Changing a nanobody's contacts with an alphaproteobacterial DNA-methyltransferase

The target is a site-specific DNA-methyltransferase (adenine-specific) from Alphaproteobacteria, possibly one domain of it, and the binder is a nanobody; residues are numbered sequentially along each chain shown.

Target sequence: MEMEPQRLVRPVSPPAAYIGGKRQLAARLINLIEAIPHETYAEPFVGMGGVFLRRRRVPRAEVINDLSGDVATLFRILQRHYVPFMDLLRFQFTSRREFERLLDTDPATLTDLERAARFLYLQRCAFGGKVAGRSFGVSPGMPGRFDVTKLAPMLAELAERLAGVIIENLGWSEFVTRYDGPGVLFYLDPPYWGSEVRVSVMSGQRFR
Starting nanobody sequence: EVQLVESGGGLVQAGGSLRLSCVASGIDISDDVMAWYRQPPGNERDWVATILDDLTAYADSVKGRFTVSRDNAKNTLYLQMNSLEPEDTATYYCWDGDYDIWGQGTLVTVSS

Predicted starting complex, target first:
Amino acid sequence: MEMEPQRLVRPVSPPAAYIGGKRQLAARLINLIEAIPHETYAEPFVGMGGVFLRRRRVPRAEVINDLSGDVATLFRILQRHYVPFMDLLRFQFTSRREFERLLDTDPATLTDLERAARFLYLQRCAFGGKVAGRSFGVSPGMPGRFDVTKLAPMLAELAERLAGVIIENLGWSEFVTRYDGPGVLFYLDPPYWGSEVRVSVMSGQRFR
Amino acid sequence: EVQLVESGGGLVQAGGSLRLSCVASGIDISDDVMAWYRQPPGNERDWVATILDDLTAYADSVKGRFTVSRDNAKNTLYLQMNSLEPEDTATYYCWDGDYDIWGQGTLVTVSS
């Protein structure tokens, strides 16, 4: 049985926890997405990539988006500046003092490289992967959550996976309008609907 | 033994309707990604429709005319085909995407 040819890729774990991630639902949704022929995949609310990164088969064009400048910057830095990013992370380690210092830092005052490093650190060290109201999530006697020797292989795979991917930082409505077209599949998983998440899979043929 | 068995095919006039059934045995399809495919005579197998829970997607050539649905109590997948055209002539196959299992197919012939 032949659908439009899709490339095999190696699934990659998300680089950190993110509010709205749905691990078990992600597997079922990936099966659905891969079972719908499409030439372009477009994800308006990518977050840490729980669905996007875990795909096994992908179309030739992929576009990911998030309204969060932190999310978009992290992916862009991993995609384009992996080596200097890893150099920056090299000496980071888990501490409450560093977590709180970074939490209090205005990301608008940082270079993109520093902003990506800050965001990754906060997301890995925060309890529950929260993006607002973060608290330090390390228990006594447990290994530090930010350990570059364990992160490096994962981030290397992630950087390779992002090759050729278009990364946007738009509102979801503008993103959909810009990328809507024949053969486009949109996966919409908005994170801001209380405890209830709405999941919509749309063909990119048109909206009304 | 796990199997999918399609039924409901046959000869129908253009503009007519048919409902195809796919009965699953040996597995529960309630949570699975399920799809319909068709293979026109002498051609490749083409995607028709996919369903997971209440989420559905259709090929452009059938959108608005075909409806995929399921009855979990009967462990059965359906394809309602309306406004049939001669171009819809094909062997129709049921597919379970979670187990990568195909039915044997049911032939639909649409005559002018």

Every structure and every binding effect described here is a computed prediction, and none has been measured.

The first variant carries two substitutions, Leu55Ile in CDR2 and Tyr99Asn in CDR3. It would seem that the pair leaves predicted affinity for the target higher. In the starting nanobody, Leu55 rests against the target's Leu32. Ile55 keeps that contact and adds one with the target's Val199, while position 99 has no steady target contact before or after. A likely reason is that the branched side chain of isoleucine suits this greasy spot, but the two changes were made together, so Tyr99Asn may also contribute. Both are carried forward.

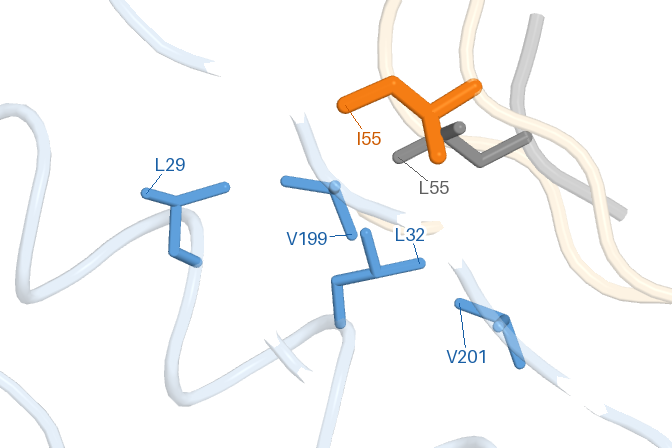
Close-up of Leu55Ile, with the old side chain in gray, the new one in orange and the target's Leu29, Leu32, Val199 and Val201 in blue. The close-ups each come from a single predicted structure, whose polar contacts are dashed; some don't hold up in repeat predictions, and the text doesn't count them.

The next variant combines Val33Leu in CDR1, Tyr58Asn in CDR2 and Trp95Tyr in CDR3. In this binder, the three substitutions together are predicted to reduce binding greatly. Val33 had been nestled against the target's Asn31 and Leu32, and Trp95 against its Ala35; Tyr58 had no steady contact to lose. With the changes in place, the model no longer settles on a dependable placement of the nanobody, so no new contacts can be read. Tyrosine is smaller and more polar than tryptophan and may cover Ala35 less well, though the share of each change is unknown. The best design so far is unchanged.

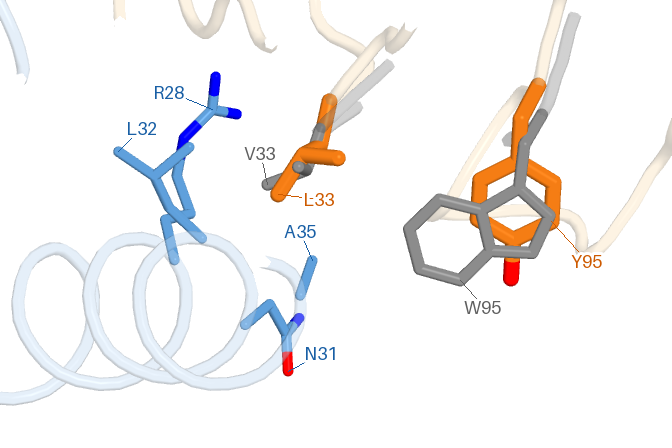
Close-up of Val33Leu and Trp95Tyr, with the target's Arg28, Asn31, Leu32 and Ala35.

Three neighboring CDR2 positions change in the next variant: Thr50Val, Leu52Gln and Asp53Gln. The variant was built from the best design so far, and toward the target it is predicted to be a far weaker binder. Before the change, the Thr50 side chain hydrogen-bonds to the backbone of the target's Ala35 and touches Ile36, Leu52 lies against Arg28 and Leu32, and Asp53 forms a salt bridge with Arg28. Afterward the predicted complex is too uncertain to show what replaces them. One plausible cause is that Gln52 sets a polar side chain against the greasy Leu32, but the three effects cannot be separated. None is kept.

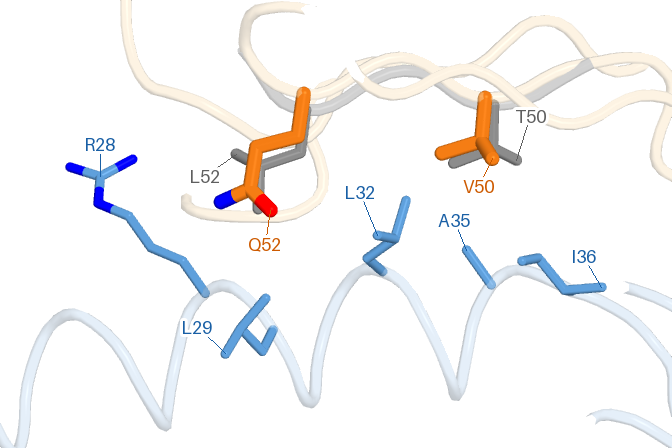
Close-up of Thr50Val and Leu52Gln, with the target's Arg28, Leu29, Leu32, Ala35 and Ile36.

Val33Ala in CDR1 and Asp53Phe in CDR2 come next, as a pair. If the binder takes on both, its engagement with the target will likely be badly impaired. Val33 had been in contact with the target's Asn31 and Leu32, and Asp53 had paired its negative charge with the positive charge of Arg28. The prediction offers no reliable arrangement for the new pair. Phenylalanine has no charge with which to answer Arg28, which may be part of the trouble; the smaller Ala33 may matter too, and this variant cannot tell them apart. The best design so far stands.

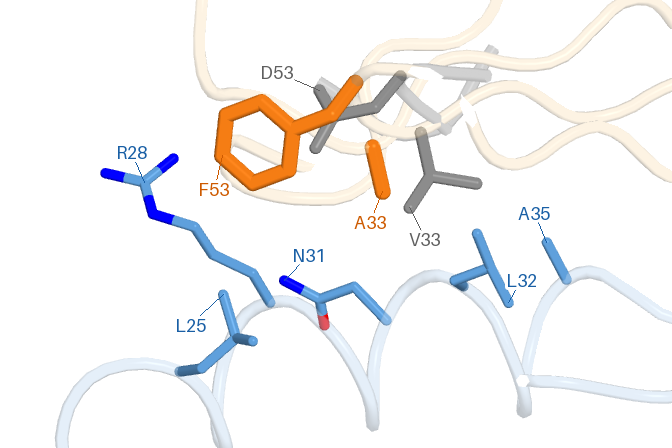
Close-up of Val33Ala and Asp53Phe, with the target's Leu25, Arg28, Asn31, Leu32 and Ala35.

Another variant joins Val33Pro in CDR1 to Asp53Ile and Ile55Phe in CDR2. Judged against the best design so far, its predicted hold on the target is much looser. Val33 had met Asn31 and Leu32, Asp53 had held its salt bridge with Arg28, and Ile55 had rested on Leu32 and Val199. No trustworthy position for the nanobody emerges once all three are replaced. Isoleucine, like phenylalanine before it, is uncharged and cannot keep the salt bridge at position 53, which may account for some of the loss. The combination is set aside, with no single change to blame.

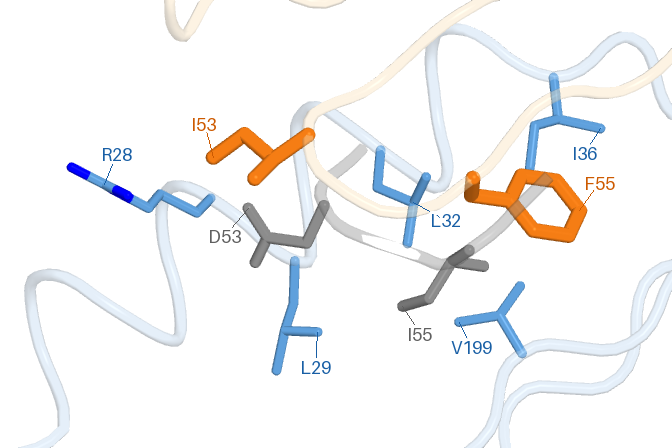
Close-up of Ile55Phe and Asp53Ile, with the target's Arg28, Leu29, Leu32, Ile36 and Val199.

Leu52Pro, in CDR2, is tested alone. It would seem that this substitution leaves predicted affinity for the target far lower. Leu52 had covered parts of the target's Arg28 and Leu32. With proline there, the model cannot place the binder with any assurance. Because nothing else changes, the predicted loss belongs to this substitution. Proline's ring restricts the backbone, so it may disturb the CDR2 loop as well as remove the leucine side chain. Leu52 is retained.

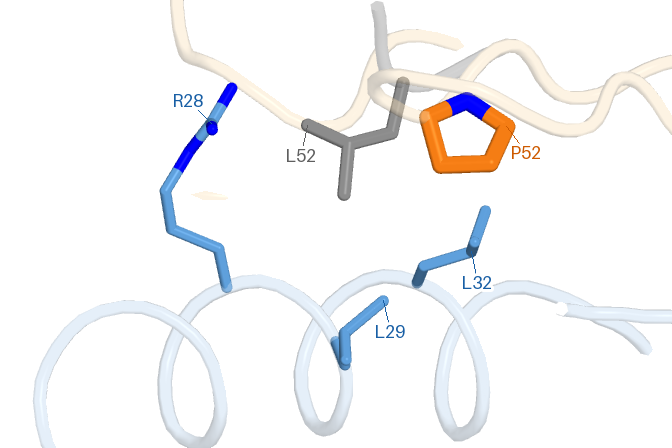
Close-up of Leu52Pro, with the variant laid onto the earlier design's pose and the target's Arg28, Leu29 and Leu32 drawn.

The next variant pairs Asp31Ser in CDR1 with Ala57Glu in CDR2. In this binder, the two together are predicted to cut binding severely. Asp31 had met Arg28 twice over, through a backbone hydrogen bond and through a salt bridge, while Ala57 had touched the target's Ile36. The new complex is not predicted clearly enough to show which of these survive. Glu57 would bring a negative charge to a greasy neighbor, a poor match that may explain part of the result. Since Asp31Ser came along with it, the blame stays shared, and neither is carried forward.

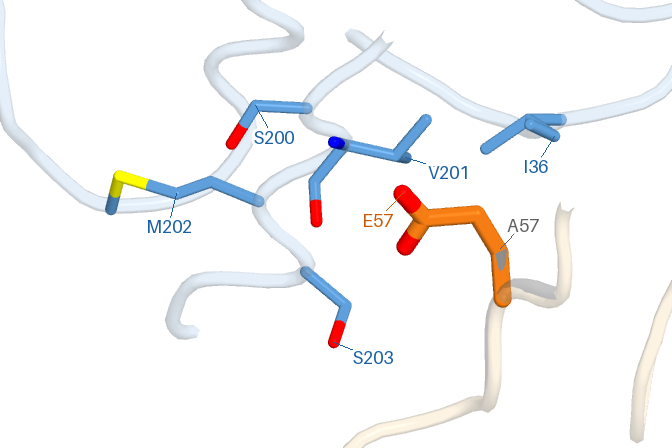
Close-up of Ala57Glu, with the variant laid onto the earlier design's pose and the target's Ile36, Ser200, Val201, Met202 and Ser203 drawn.

Val33Pro now appears by itself. The variant was built from the best design so far, and toward the target it is predicted to be a far weaker binder. This time the contacts can be read. Val33 had touched Asn31 and Leu32; Pro33 touches Asn31 and Ala35 instead, and the binder's Trp47, a framework residue, gains a contact with Val201. Losing the greasy contact with Leu32 may hurt, but the contacts as a whole do not account for so large a drop. Val33 stays.

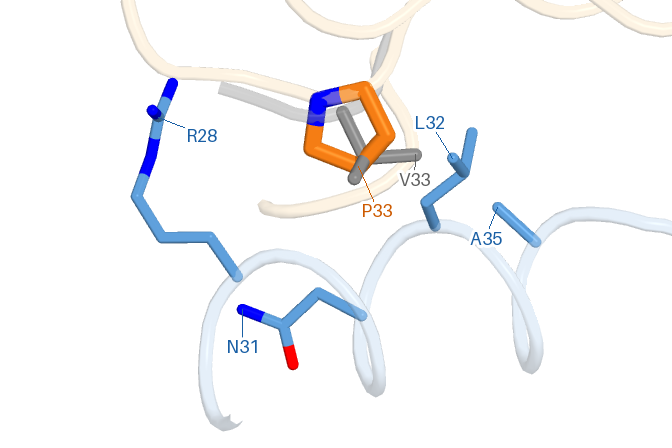
Close-up of Val33Pro, with the target's Arg28, Asn31, Leu32 and Ala35.

Leu52Glu and Ile55Val in CDR2 are next combined with Asp98Asn in CDR3. If the binder takes on all three, its engagement with the target will likely be greatly impaired. Leu52 had lain against Arg28 and Leu32, Ile55 against Leu32 and Val199, and Asp98 had made only a faint contact with Asn31. The model loses its grip on where the altered nanobody sits. A charged Glu52 is a poor partner for Leu32, even with the positive Arg28 close by, and this may contribute. The milder changes at 55 and 98 cannot be judged from this result, and the best design so far remains.

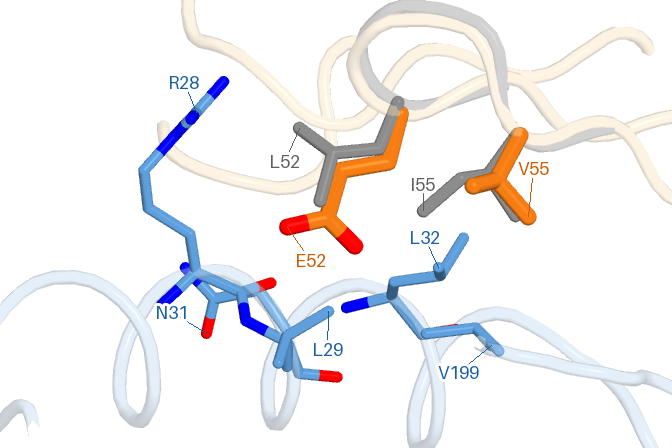
Close-up of Leu52Glu and Ile55Val, with the variant laid onto the earlier design's pose and the target's Arg28, Leu29, Asn31, Leu32 and Val199 drawn.

Thr50Glu, Leu52Gly and Tyr58Val, all in CDR2, make up the next variant. Judged against the best design so far, its predicted hold on the target is much looser. Thr50 had given a side-chain hydrogen bond to the backbone of Ala35 and a contact with Ile36, and Leu52 had covered Arg28 and Leu32; Tyr58 had no steady partner. The resulting complex cannot be modelled with confidence. Glycine has no side chain to offer Arg28 or Leu32, which is a likely part of the loss, though Thr50Glu may be as harmful. All three are dropped.

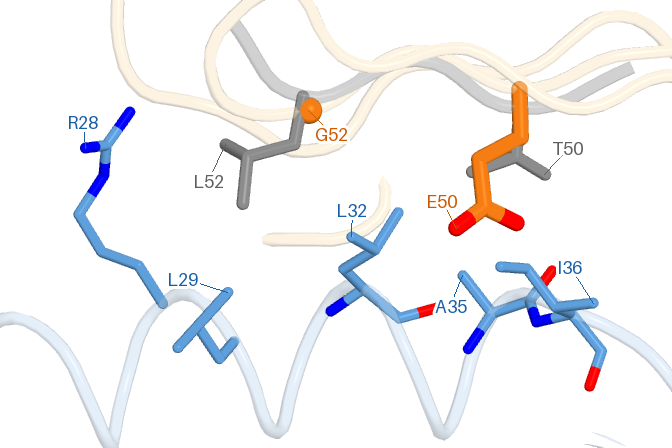
Close-up of Thr50Glu and Leu52Gly, with the variant laid onto the earlier design's pose and the target's Arg28, Leu29, Leu32, Ala35 and Ile36 drawn.

Asp98Phe, in CDR3, is a single substitution. It would seem that it leaves predicted affinity for the target far lower. Yet the contacts hardly register the change: Asp98 had only brushed the target's Asn31, and Phe98 does the same. The substitution swaps a small charged side chain for a large aromatic one, but nothing visible at the interface explains why that should cost so much. The best design so far keeps Asp98.

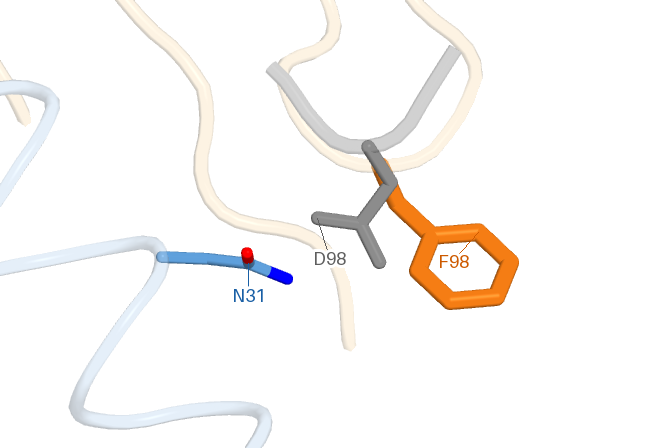
Close-up of Asp98Phe, with the target's Asn31.

Leu52Val returns to CDR2 with a modest change, one greasy side chain for a slightly smaller one. In this binder, Leu52Val is predicted to reduce binding greatly. Leu52 had reached both Arg28 and Leu32, and with valine there the predicted placement becomes unreliable. As this is the only change, the loss can be assigned to it. The shorter valine may not fill the space that leucine fills, which would make size, and not only greasiness, important here. Leucine is kept.

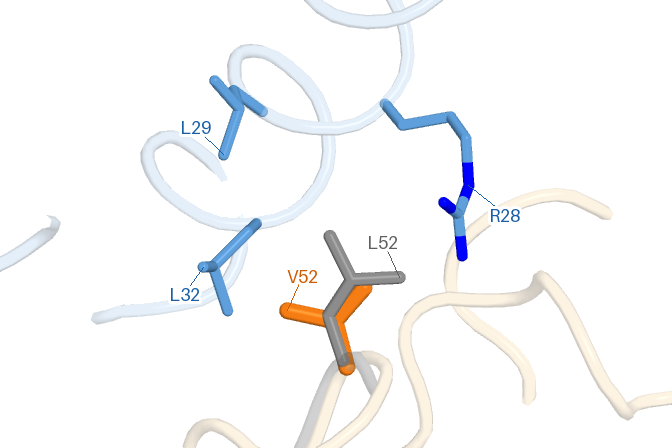
Close-up of Leu52Val, with the variant laid onto the earlier design's pose and the target's Arg28, Leu29 and Leu32 drawn.

Ala57Val, also in CDR2, is made alone. The variant was built from the best design so far, and toward the target it is predicted to be the stronger binder. Ala57 had touched Ile36; Val57 keeps that contact and adds Val201. In exchange, the hydrogen bond from the Thr50 side chain to the backbone of Ala35 disappears. The larger greasy side chain probably makes better use of its greasy neighbors, and the prediction suggests that this outweighs the lost hydrogen bond. Val57 is carried forward.

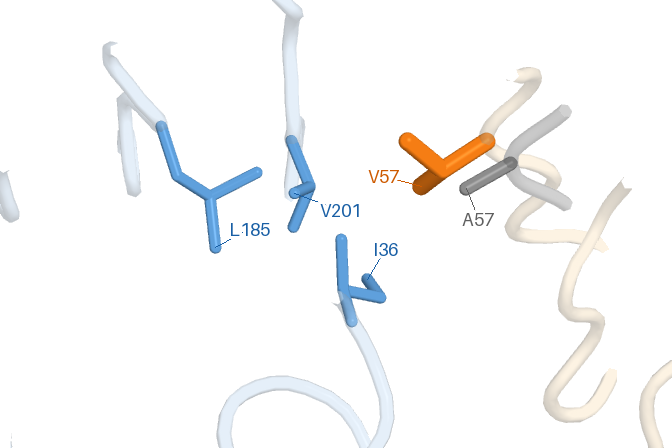
Close-up of Ala57Val, with the target's Ile36, Leu185 and Val201.

The next variant joins Asp31Gly in CDR1 to Gly97Tyr and Asp98Asn in CDR3. If the binder takes on all three, its engagement with the target will likely be enhanced. Gly31 keeps the backbone hydrogen bond to Arg28, and Asn98 brushes Asn31 as Asp98 did. Position 97 changes most: Gly97 had no steady contact, whereas Tyr97 meets Asn31, Glu34 and Ala35 and hydrogen-bonds to Glu34. Elsewhere, Ile55 loses its contact with Val199. Tyr97, both large and able to hydrogen-bond, is the plausible source of the gain, but no variant isolates it. All three are carried forward.

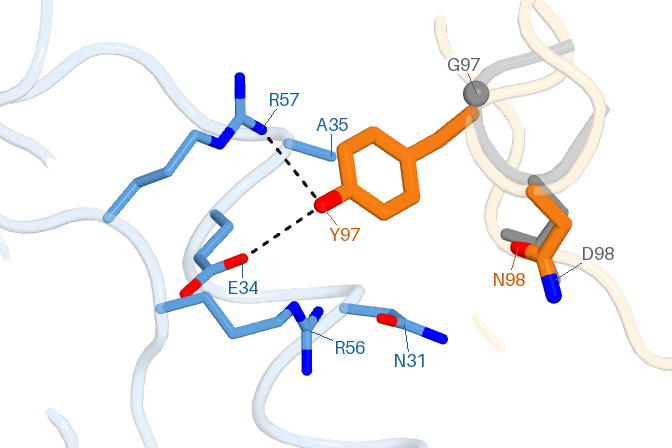
Close-up of Gly97Tyr and Asp98Asn, with the target's Asn31, Glu34, Ala35, Arg56 and Arg57.

Asp28Asn in CDR1 and Asp54Glu in CDR2 are tried together. Judged against the best design so far, the variant's predicted hold on the target is neither firmer nor looser. Neither aspartate had a steady target contact, and neither replacement acquires one. The first change removes a negative charge and the second keeps it on a longer side chain. With both positions away from the interface, little change is to be expected. The best design so far is left as it was.

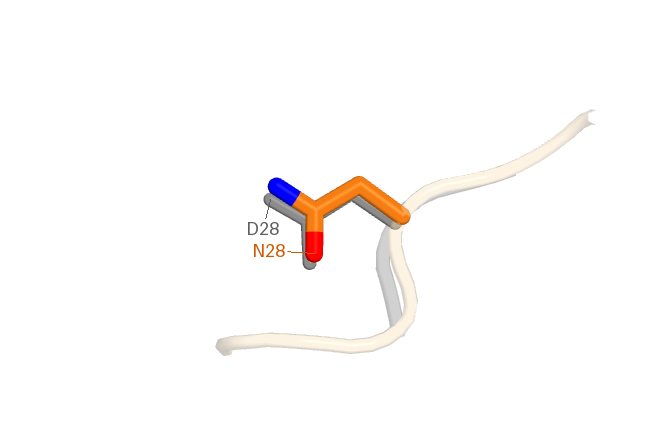
Close-up of Asp28Asn, where no target residue is close enough to be drawn.

Ser30Lys in CDR1 is next combined with Asn98Phe and Asn99Tyr in CDR3. It would seem that the three leave predicted affinity for the target lower. Ser30 and Asn99 had no steady contacts, and their replacements find none. Phe98 loses the faint touch that Asn98 had with Asn31, and the neighboring Tyr97 no longer lies against Glu34. Bulky aromatic side chains beside Tyr97 may disturb it, an inference in keeping with the poor prediction for phenylalanine at 98 on its own. The three are not kept.

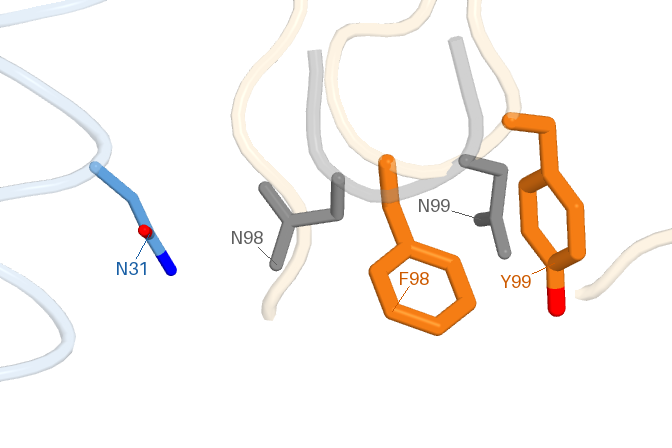
Close-up of Asn98Phe and Asn99Tyr, with the target's Asn31.

Leu52Ile changes only the branching of a greasy side chain in CDR2. In this binder, Leu52Ile is predicted to reduce binding. Here the interface remains readable, and Ile52 touches the same target residues as Leu52 did, Arg28 and Leu32. The contacts therefore do not explain the loss; a difference in shape between the two side chains may matter, but that is only a guess. Leu52 stays in place.

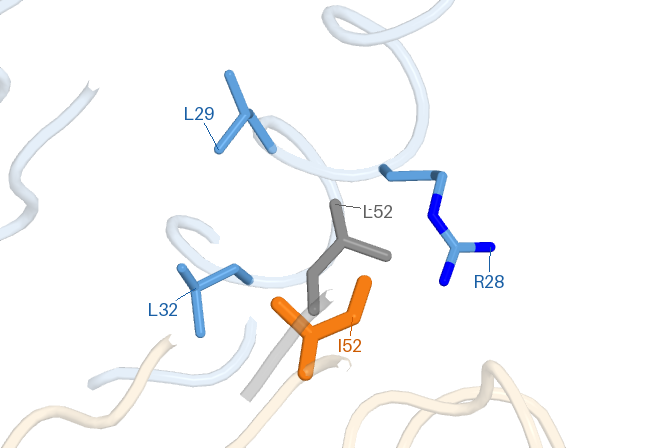
Close-up of Leu52Ile, with the target's Arg28, Leu29 and Leu32.

The best design overall is the variant that brought in Gly31, Tyr97 and Asn98, on top of Ile55, Val57 and Asn99 from earlier steps. It is predicted to bind far better than the starting nanobody, in a confidently modelled complex.

Final nanobody sequence: EVQLVESGGGLVQAGGSLRLSCVASGIDISGDVMAWYRQPPGNERDWVATILDDITVYADSVKGRFTVSRDNAKNTLYLQMNSLEPEDTATYYCWDYNNDIWGQGTLVTVSS

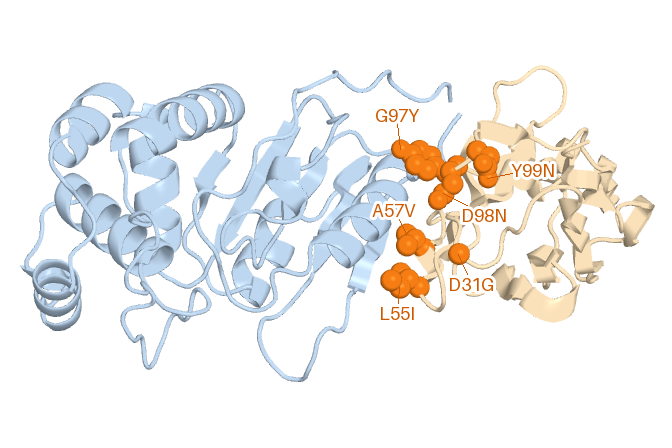
The whole final complex, with the target in pale blue, the binder in pale orange and the side chains that differ from the start as orange spheres.

What this target wants, as far as the predictions show, is a greasy CDR2 surface flanked by a few well-placed polar contacts. Position 52 is the most demanding. It faces Arg28 and Leu32, and the predictions favor leucine over every replacement tried, including valine, isoleucine and proline tested alone. Position 57 favors a mid-sized greasy side chain near Ile36 and Val201: valine alone improves on alanine, while glutamate fared badly in company with another change. Isoleucine at 55 belongs to an improved pair, so its own value is likely but unproven.

Arg28 appears to want a negative charge from position 53. Each uncharged replacement for Asp53 came with a large predicted loss, though always alongside other changes. At 31 the charge seems dispensable, since glycine, which keeps the backbone hydrogen bond, sits in the best design. Val33, against Asn31 and Leu32, is best left alone; proline there is costly by itself, and leucine and alanine did poorly in combinations. Trp95, against Ala35, also looks worth keeping, on the thinner evidence of one combined variant.

In CDR3, the predictions favor a tyrosine at 97 that can reach Asn31, Glu34 and Ala35, with the caution that it arrived with other changes. Phenylalanine at 98 is best avoided. Two spots remain unexplored: the binder's Arg38 lies near the target's Arg206, and its Glu44 near the target's Glu2, so like charges face each other there. Relieving them is a reasonable idea to test, not a lesson these variants teach.